Student: The target is a MarR family DNA-binding transcriptional regulator from Erysipelotrichales: MGEKRIGIEIRVLANLIGRCLNEVGFNDEQNSLTGPQGLVLGYLYDHQDHDIFQKDIEATFNVRRSSATGLLKSLETNGFIERVSVAYDARLKKIILTEKAYEFKESLEKCIQKMEAILVKDLEPQEIEDLIRIMNKIKNNLK

The starting nanobody, numbered sequentially along its chain, is: EVQLVESGGGVVQPGGSLRLSCVASRIIPSIRLMAWYRQTPGNQRDWLATIGRSGKTWYADSVKGRFTVSRDNAKNTVYLQMNSLRPEDTALYYCRDLHDSYWGQGTLVTVSS

A model of the two together, with the target as the first chain:
């Protein structure tokens, strides 16, 4: 049982996932999304039960404000989202999905499913649960 | 601000049908998306279906083929036709204007023998 350096292994895995996302793609004939843009859009599909603001994107994806702003501006420019003022605070804009986003949803979900299938193809169900549990502990230690 | 009132819920046996209505207090702007959600106790609301002003529709996989959303713009009303109901469809059902910040009271659907 030599010394295992989990930090290095996590970074290598992140790089490999990045390559996998690039190969799977979040694209169709009319649209081209980067990996991060597709993941943000997927998050919005999954959290339609409440209003989402930019700070939620920053927190969920652990990205700087400027990075979140760039991602959201790109999604808005490409017609996938709108940002709409809320009545109780003129400085806040909630993020809403457009008709284009709803039309793209099936394509995006297929891409995410392909990526997940690659990741888990040789994992037992218990291994998946353990992996998520362990990753959550590590994330908490880093806060 | 547009207020929405959901109605049409009730008790139905498995395999049965119900039609829910969502009536708006005033005319909804033509570009607005309307959507249906449902919620069981202790869980988040689940998106079910969305309809655009033009009548174009989108559905969650869990209800595709069984539920149909429609709208009658003259009556400021959106409908959800639910067929082949199952016990897992038991929930409080909500209608929402996606540009709005508010939720209504919902209408309860119970599917039980």
């Amino acid at each position: 049982m030599g010394e295992k350096r989990i930090g290095i292994e996590i970074r290598v895995l992140a790089n490999l996932i990045g390559r996998c996302l690039n190969e799977v793609g979040f694209n169709d004939e009319q649209n081209s999304l980067t990996g991060p843009q597709g993941l943000v859009l997927g998050y919005l599909y999954d959290h339609q039960d409440h209003d989402i603001f930019q700070k939620d994107i920053e927190a969920t994806f652990n990205v700087r404000r400027s990075s979140a702003t760039g991602l959201l501006k790109s999604l808005e420019t490409n017609g996938f989202i709108e940002r709409v003022s809320v009545a109780y605070d003129a400085r806040l804009k909630k993020i809403i999905l457009t008709e284009k986003a709803y039309e793209f949803k099936e394509s995006l979900e297929k891409c995410i499913q392909k990526m997940e299938a690659i990741l888990v193809k040789d994992l037992e169900p218990q291994e998946i649960e353990d992996l998520i549990r362990i990753m959550n502990k590590i994330k908490n230690n880093l806060k | 601000e547009v207020q929405l009132v959901e109605s049409g819920g009730g008790v139905v046996q498995p395999g049965g049908s119900l039609r829910l209505s969502c009536v708006a207090s005033r005319i909804i702007p033509s570009i607005r998306l309307m959507a249906w959600y449902r919620q069981t106790p202790g869980n988040q609301r689940d998106w079910l279906a969305t309809i655009g002003r033009s009548g174009k529709t989108w559905y969650a996989d869990s209800v595709k083929g069984r539920f149909t959303v429609s709208r009658d713009n003259a009556k400021n009303t959106v409908y959800l036709q639910m067929n082949s109901l199952r016990p897992e469809d038991t929930a409080l059902y909500y209608c929402r204007d996606l540009h709005d910040s508010y939720w209504g009271q919902g209408t309860l659907v119970t599917v039980s023998s």

Where do they meet?

Tutor: At a target helix bearing E99, Y102, E103 and K105, strands bearing E82, V84, K94 and I96, and loops around Q48 to D51 and V86 to Y88. Every structure and outcome here is computed, with no experiment behind it.

Student: The binder's W58, in CDR2, rests against target E99, Y102 and E103. Would W58H hold on more firmly?

Tutor: No, less firmly, the predictions say. No reliable pose emerges, but histidine's smaller ring may cover too little of the helix.

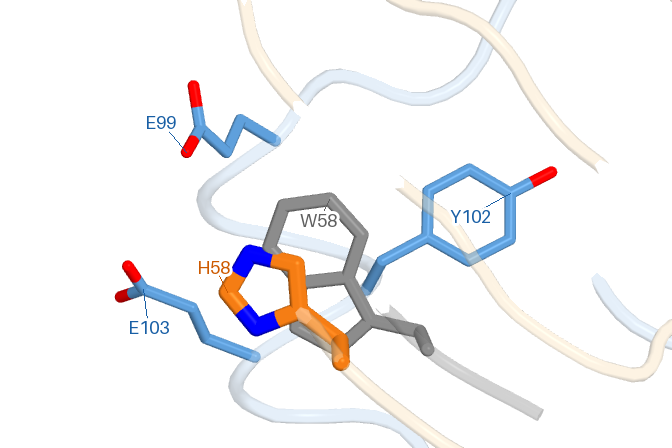
W58H beside target E99, Y102 and E103, with the old side chain gray, the new orange and the target's residues blue. These views use one predicted model apiece and draw its polar contacts as dashes; the description keeps to bonds found in a majority of the models.

Student: In CDR3, S101 grazes target D51, V86 and K94, and the binder's own Y102 grazes target A87. True or false: S101N/Y102F binds about as well as the baseline?

Tutor: False; it is predicted to bind far worse, without a dependable pose. Such light contacts don't explain that, and neither change can be blamed alone.

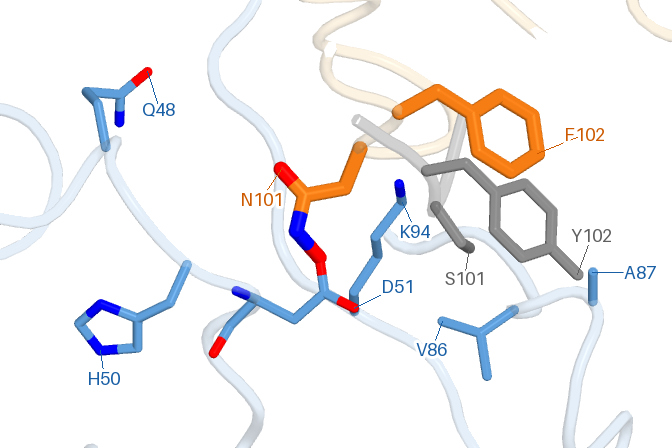
S101N/Y102F with target D51, V86, A87 and K94.

Student: H99 in CDR3 hydrogen-bonds to target E82 and lies against I96. Is H99Y better, worse or the same?

Tutor: Better in the predictions, so it becomes the baseline. Tyrosine keeps the hydrogen bond and packs against target E82, V84 and I96. Its longer aromatic side chain probably covers these strands more fully. The binder's W58 also gains a hydrogen bond to target E103.

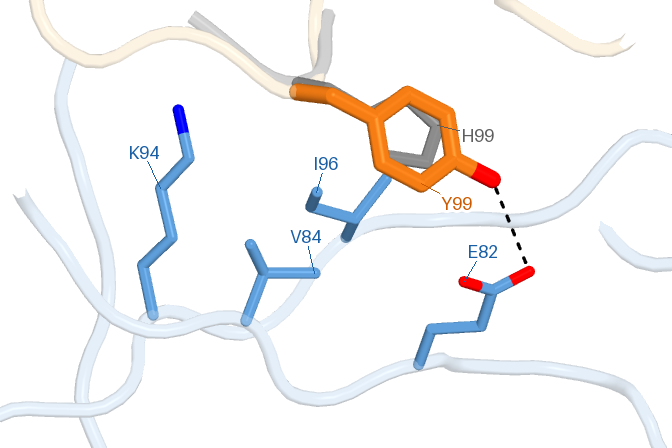
H99Y with target E82, V84, K94 and I96.

Student: T50 in CDR2 touches and hydrogen-bonds to target Y102. What happens with T50W?

Tutor: Predicted binding deteriorates sharply, and the binder cannot be placed with confidence. In this baseline, there may be no room for so large a ring.

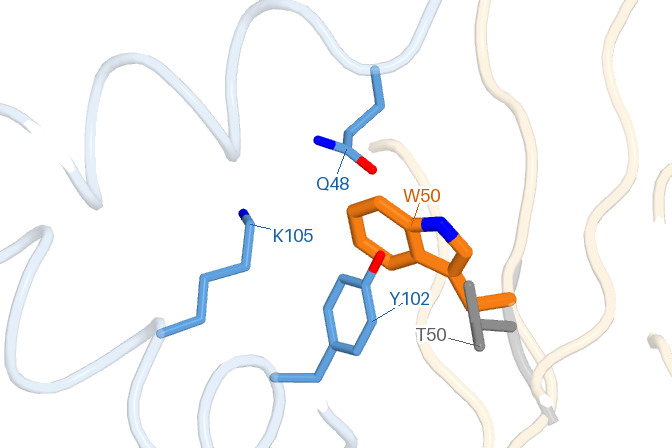
T50W with target Q48, Y102 and K105.

Student: W58 sits on the helix, while R96 in CDR3 forms a salt bridge with target D51, near the like-charged K94. Does binding go down after W58L/R96F?

Tutor: Yes, predicted binding falls a long way, with no trustworthy pose. Losing either the broad ring or the salt bridge could be responsible.

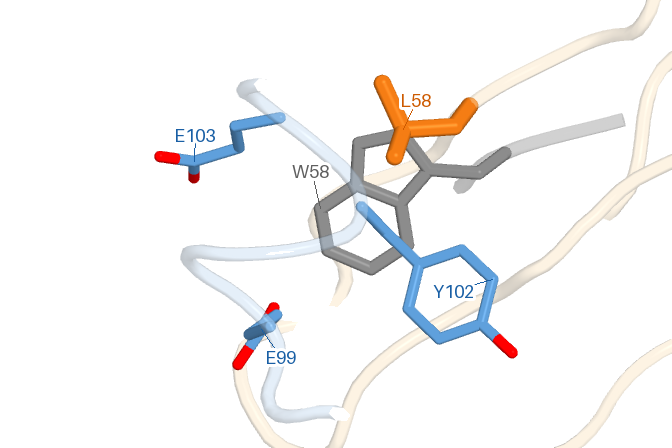
W58L with target E99, Y102 and E103.

Student: L33 in CDR1 packs against target T98 and E99, and S54 in CDR2 hydrogen-bonds to E99. Would L33Y/S54R grip more firmly?

Tutor: No, the modelled grip is much weaker and the pose uncertain. Both side chains grow, so crowding near target E99 is plausible, though either might cause it.

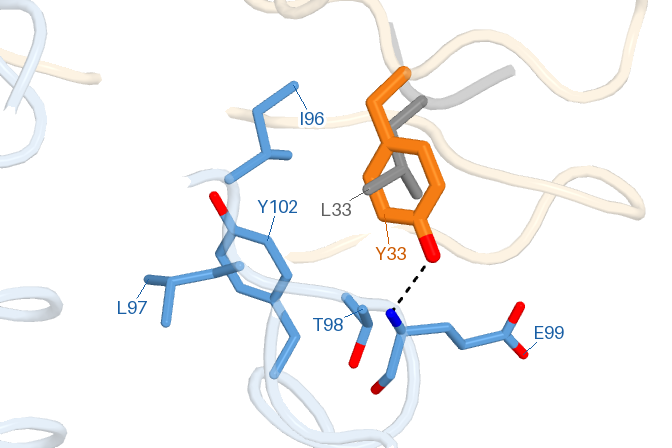
L33Y with target L97, T98, E99 and Y102.

Student: Take that same leucine, against target T98 and E99. True or false: L33S leaves binding about equal?

Tutor: False; it is expected to bind worse. Serine only brushes target E99, apparently giving up leucine's contacts with nothing in return.

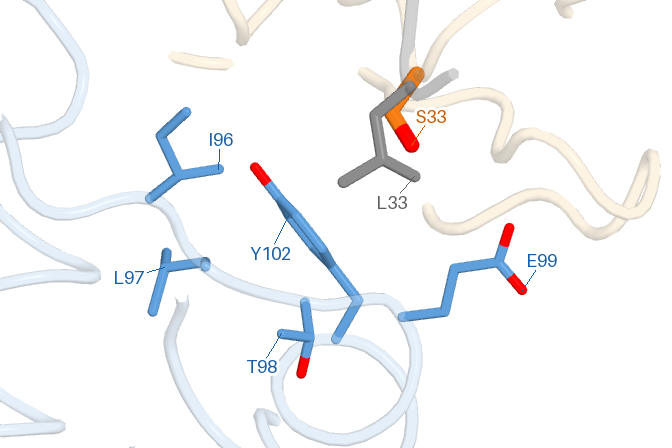
L33S with target L97, T98, E99 and Y102.

Student: The binder's Y99 hydrogen-bonds to target E82 and covers V84 and I96. S101 now bonds to the backbone of target A87 and touches Y88. How does Y99R/S101I compare?

Tutor: It is predicted to be worse, so we keep the baseline. Arginine forms a salt bridge with target E82 and still touches I96, but leaves V84. Isoleucine meets target V86 and Y88 but cannot make serine's hydrogen bond. The new contacts seem not to repay the losses, whichever change matters more.

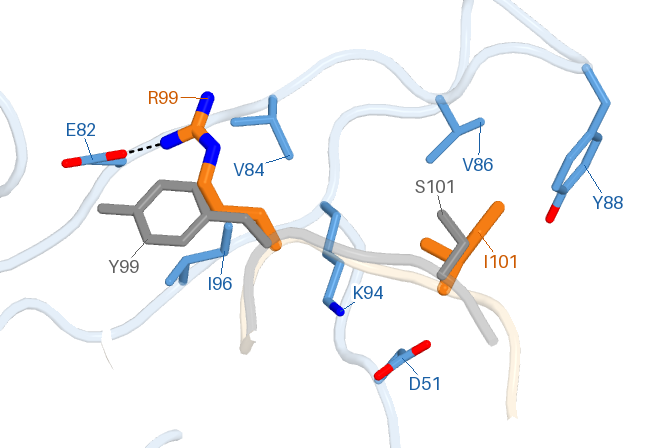
Y99R/S101I with target E82, V84, V86, Y88 and I96.

Student: G52 in CDR2 makes only faint contact with target E99. What does G52R do?

Tutor: Computed binding deteriorates greatly, with no convincing pose. Arginine might seem to suit a nearby glutamate, but glycine's small size or backbone freedom may matter more.

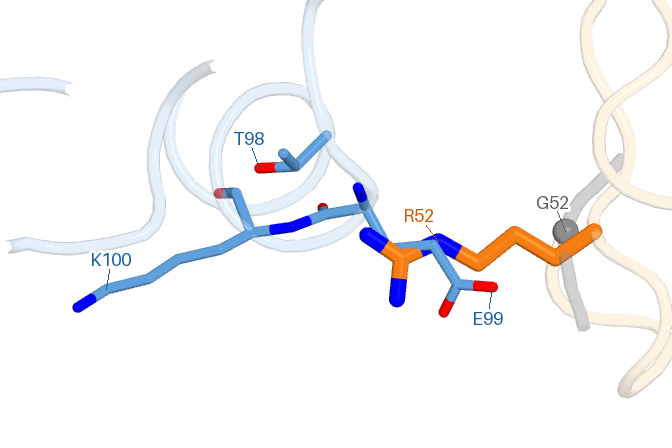
G52R laid onto the earlier design's pose, with target T98, E99 and K100.

Student: Back to T50 and its hydrogen bond to target Y102. Does binding drop with T50M?

Tutor: Yes, steeply in the predictions, and the pose is unresolved. Methionine lacks the hydroxyl, and its extra length may fit this baseline poorly.

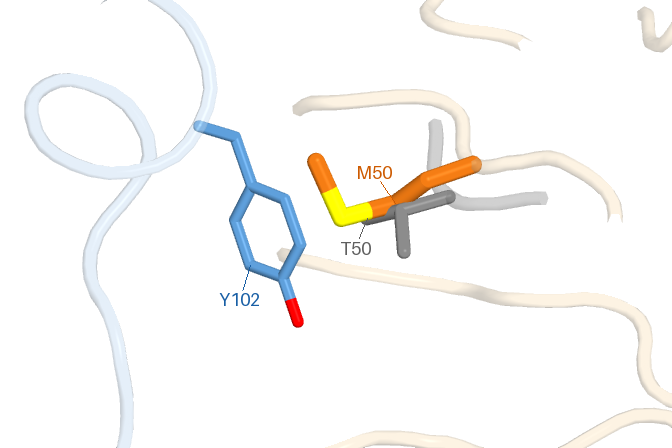
T50M with target Y102.

Student: R53 in CDR2 hydrogen-bonds to target E99 through its backbone. Would R53K hold more firmly?

Tutor: Yes, it is predicted to, and it joins the baseline. Lysine keeps the positive charge and the same backbone bond, so the contacts don't explain the gain.

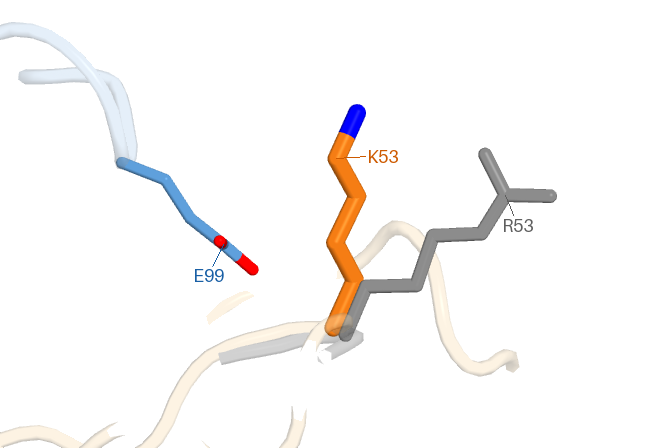
R53K with target E99.

Student: With K53 in place, T50 still touches and bonds to target Y102. True or false: T50W now binds about as well as the baseline?

Tutor: False; predicted binding is again far worse, with no reliable placement. The ring apparently still doesn't fit.

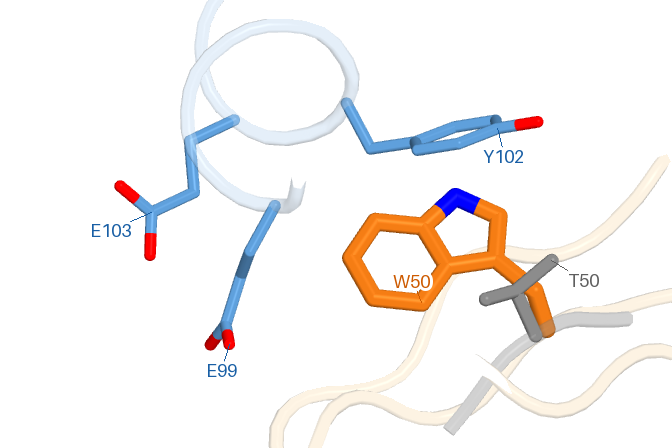
T50W with target E99, Y102 and E103.

Student: L33 lies against target T98 and E99, and the backbone of L98, in CDR3, bonds to target K94. Is L33Q/L98D better, worse or the same?

Tutor: Better, as modelled, and both changes carry forward. Q33 hydrogen-bonds to the backbone of target L97, perhaps reaching where serine could not. D98 keeps the backbone bond to K94. Elsewhere, the binder's K53 gains a salt bridge with target E82 and its Y37 bonds to the backbone of target Q48, while a few peripheral contacts disappear. This polar network may explain the gain, but neither change earns the credit alone.

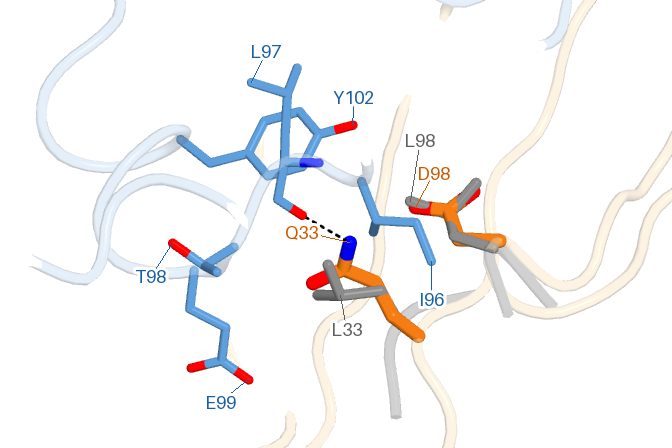
L33Q/L98D with target I96, L97, T98, E99 and Y102.

Student: T50 retains its bond to target Y102, and K56 in CDR2 skims target E99 and E103. What happens with T50W/K56S?

Tutor: Predicted binding stays about level, so the baseline stands. W50 packs against target E99 and Y102, and S56 hydrogen-bonds to E99. The binder's CDR3 gains contacts with target V86, A87 and I96, but its Y37 leaves target Q48 and its K53 loses the salt bridge. Gains and losses seem to cancel.

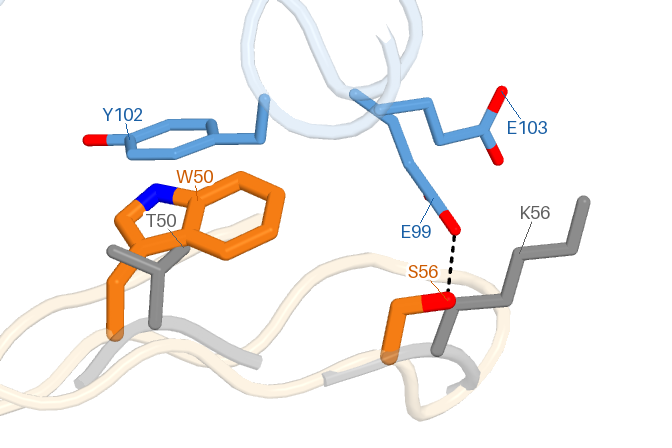
T50W/K56S with target E99, Y102 and E103.

Student: And if T50W alone replaces that threonine against target Y102, does binding go down?

Tutor: No, it is expected to stay about level, and T50 remains. W50 again lies on target E99 and Y102, with the same CDR3 gains, while the binder loses Y37's contacts with target Q48 and W58's bond to target E103. So K56S is not needed for the ring to be tolerated. Only L33Q/L98D separates this baseline from the one in the previous T50W round, so that pair probably lets the interface accommodate it.

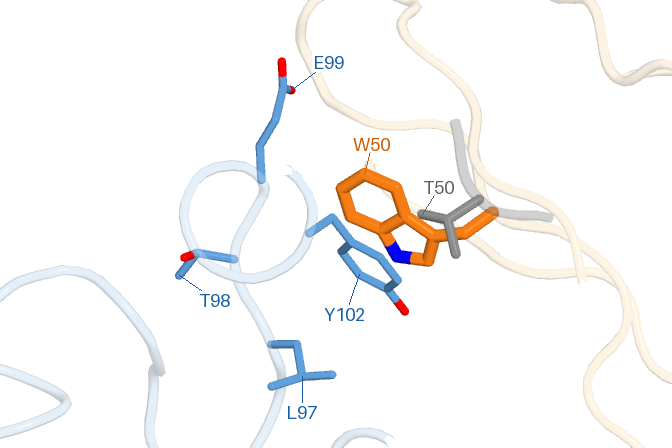
T50W with target L97, T98, E99 and Y102.

Student: Which design is best overall?

Tutor: The one carrying L33Q/R53K/L98D/H99Y: EVQLVESGGGVVQPGGSLRLSCVASRIIPSIRQMAWYRQTPGNQRDWLATIGKSGKTWYADSVKGRFTVSRDNAKNTVYLQMNSLRPEDTALYYCRDDYDSYWGQGTLVTVSS

It is predicted to bind far better than the start, though its modelled interface is only moderately confident.

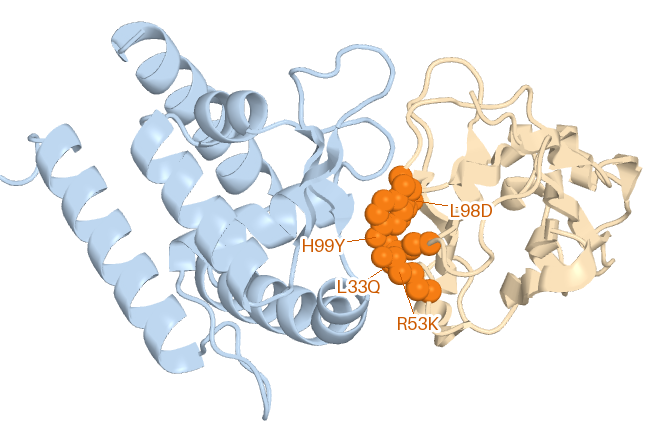
The whole final complex, with the target pale blue, the binder pale orange and the side chains that differ from the start as orange spheres.

Student: What does this target want from a binder?

Tutor: On the helix, the predictions favor a broad aromatic at binder position 58 over target E99, Y102 and E103, with W47 and a small, hydrogen-bonding T50 also meeting target Y102. On the strands, they favor tyrosine at binder position 99, bonding to target E82 while covering V84 and I96. Around these they favor polar partners: the binder's Q33 for the backbone of target L97, introduced together with D98, then K53 for target E82, S54 for target E99 and R96 for target D51.

They disfavor shrinking the binder's W58, serine at 33 and arginine at 52. Bulk at 50 is costly or at best neutral, depending on the rest of the binder. A new opposite charge is no guarantee of better predicted binding, especially when it costs packing or room.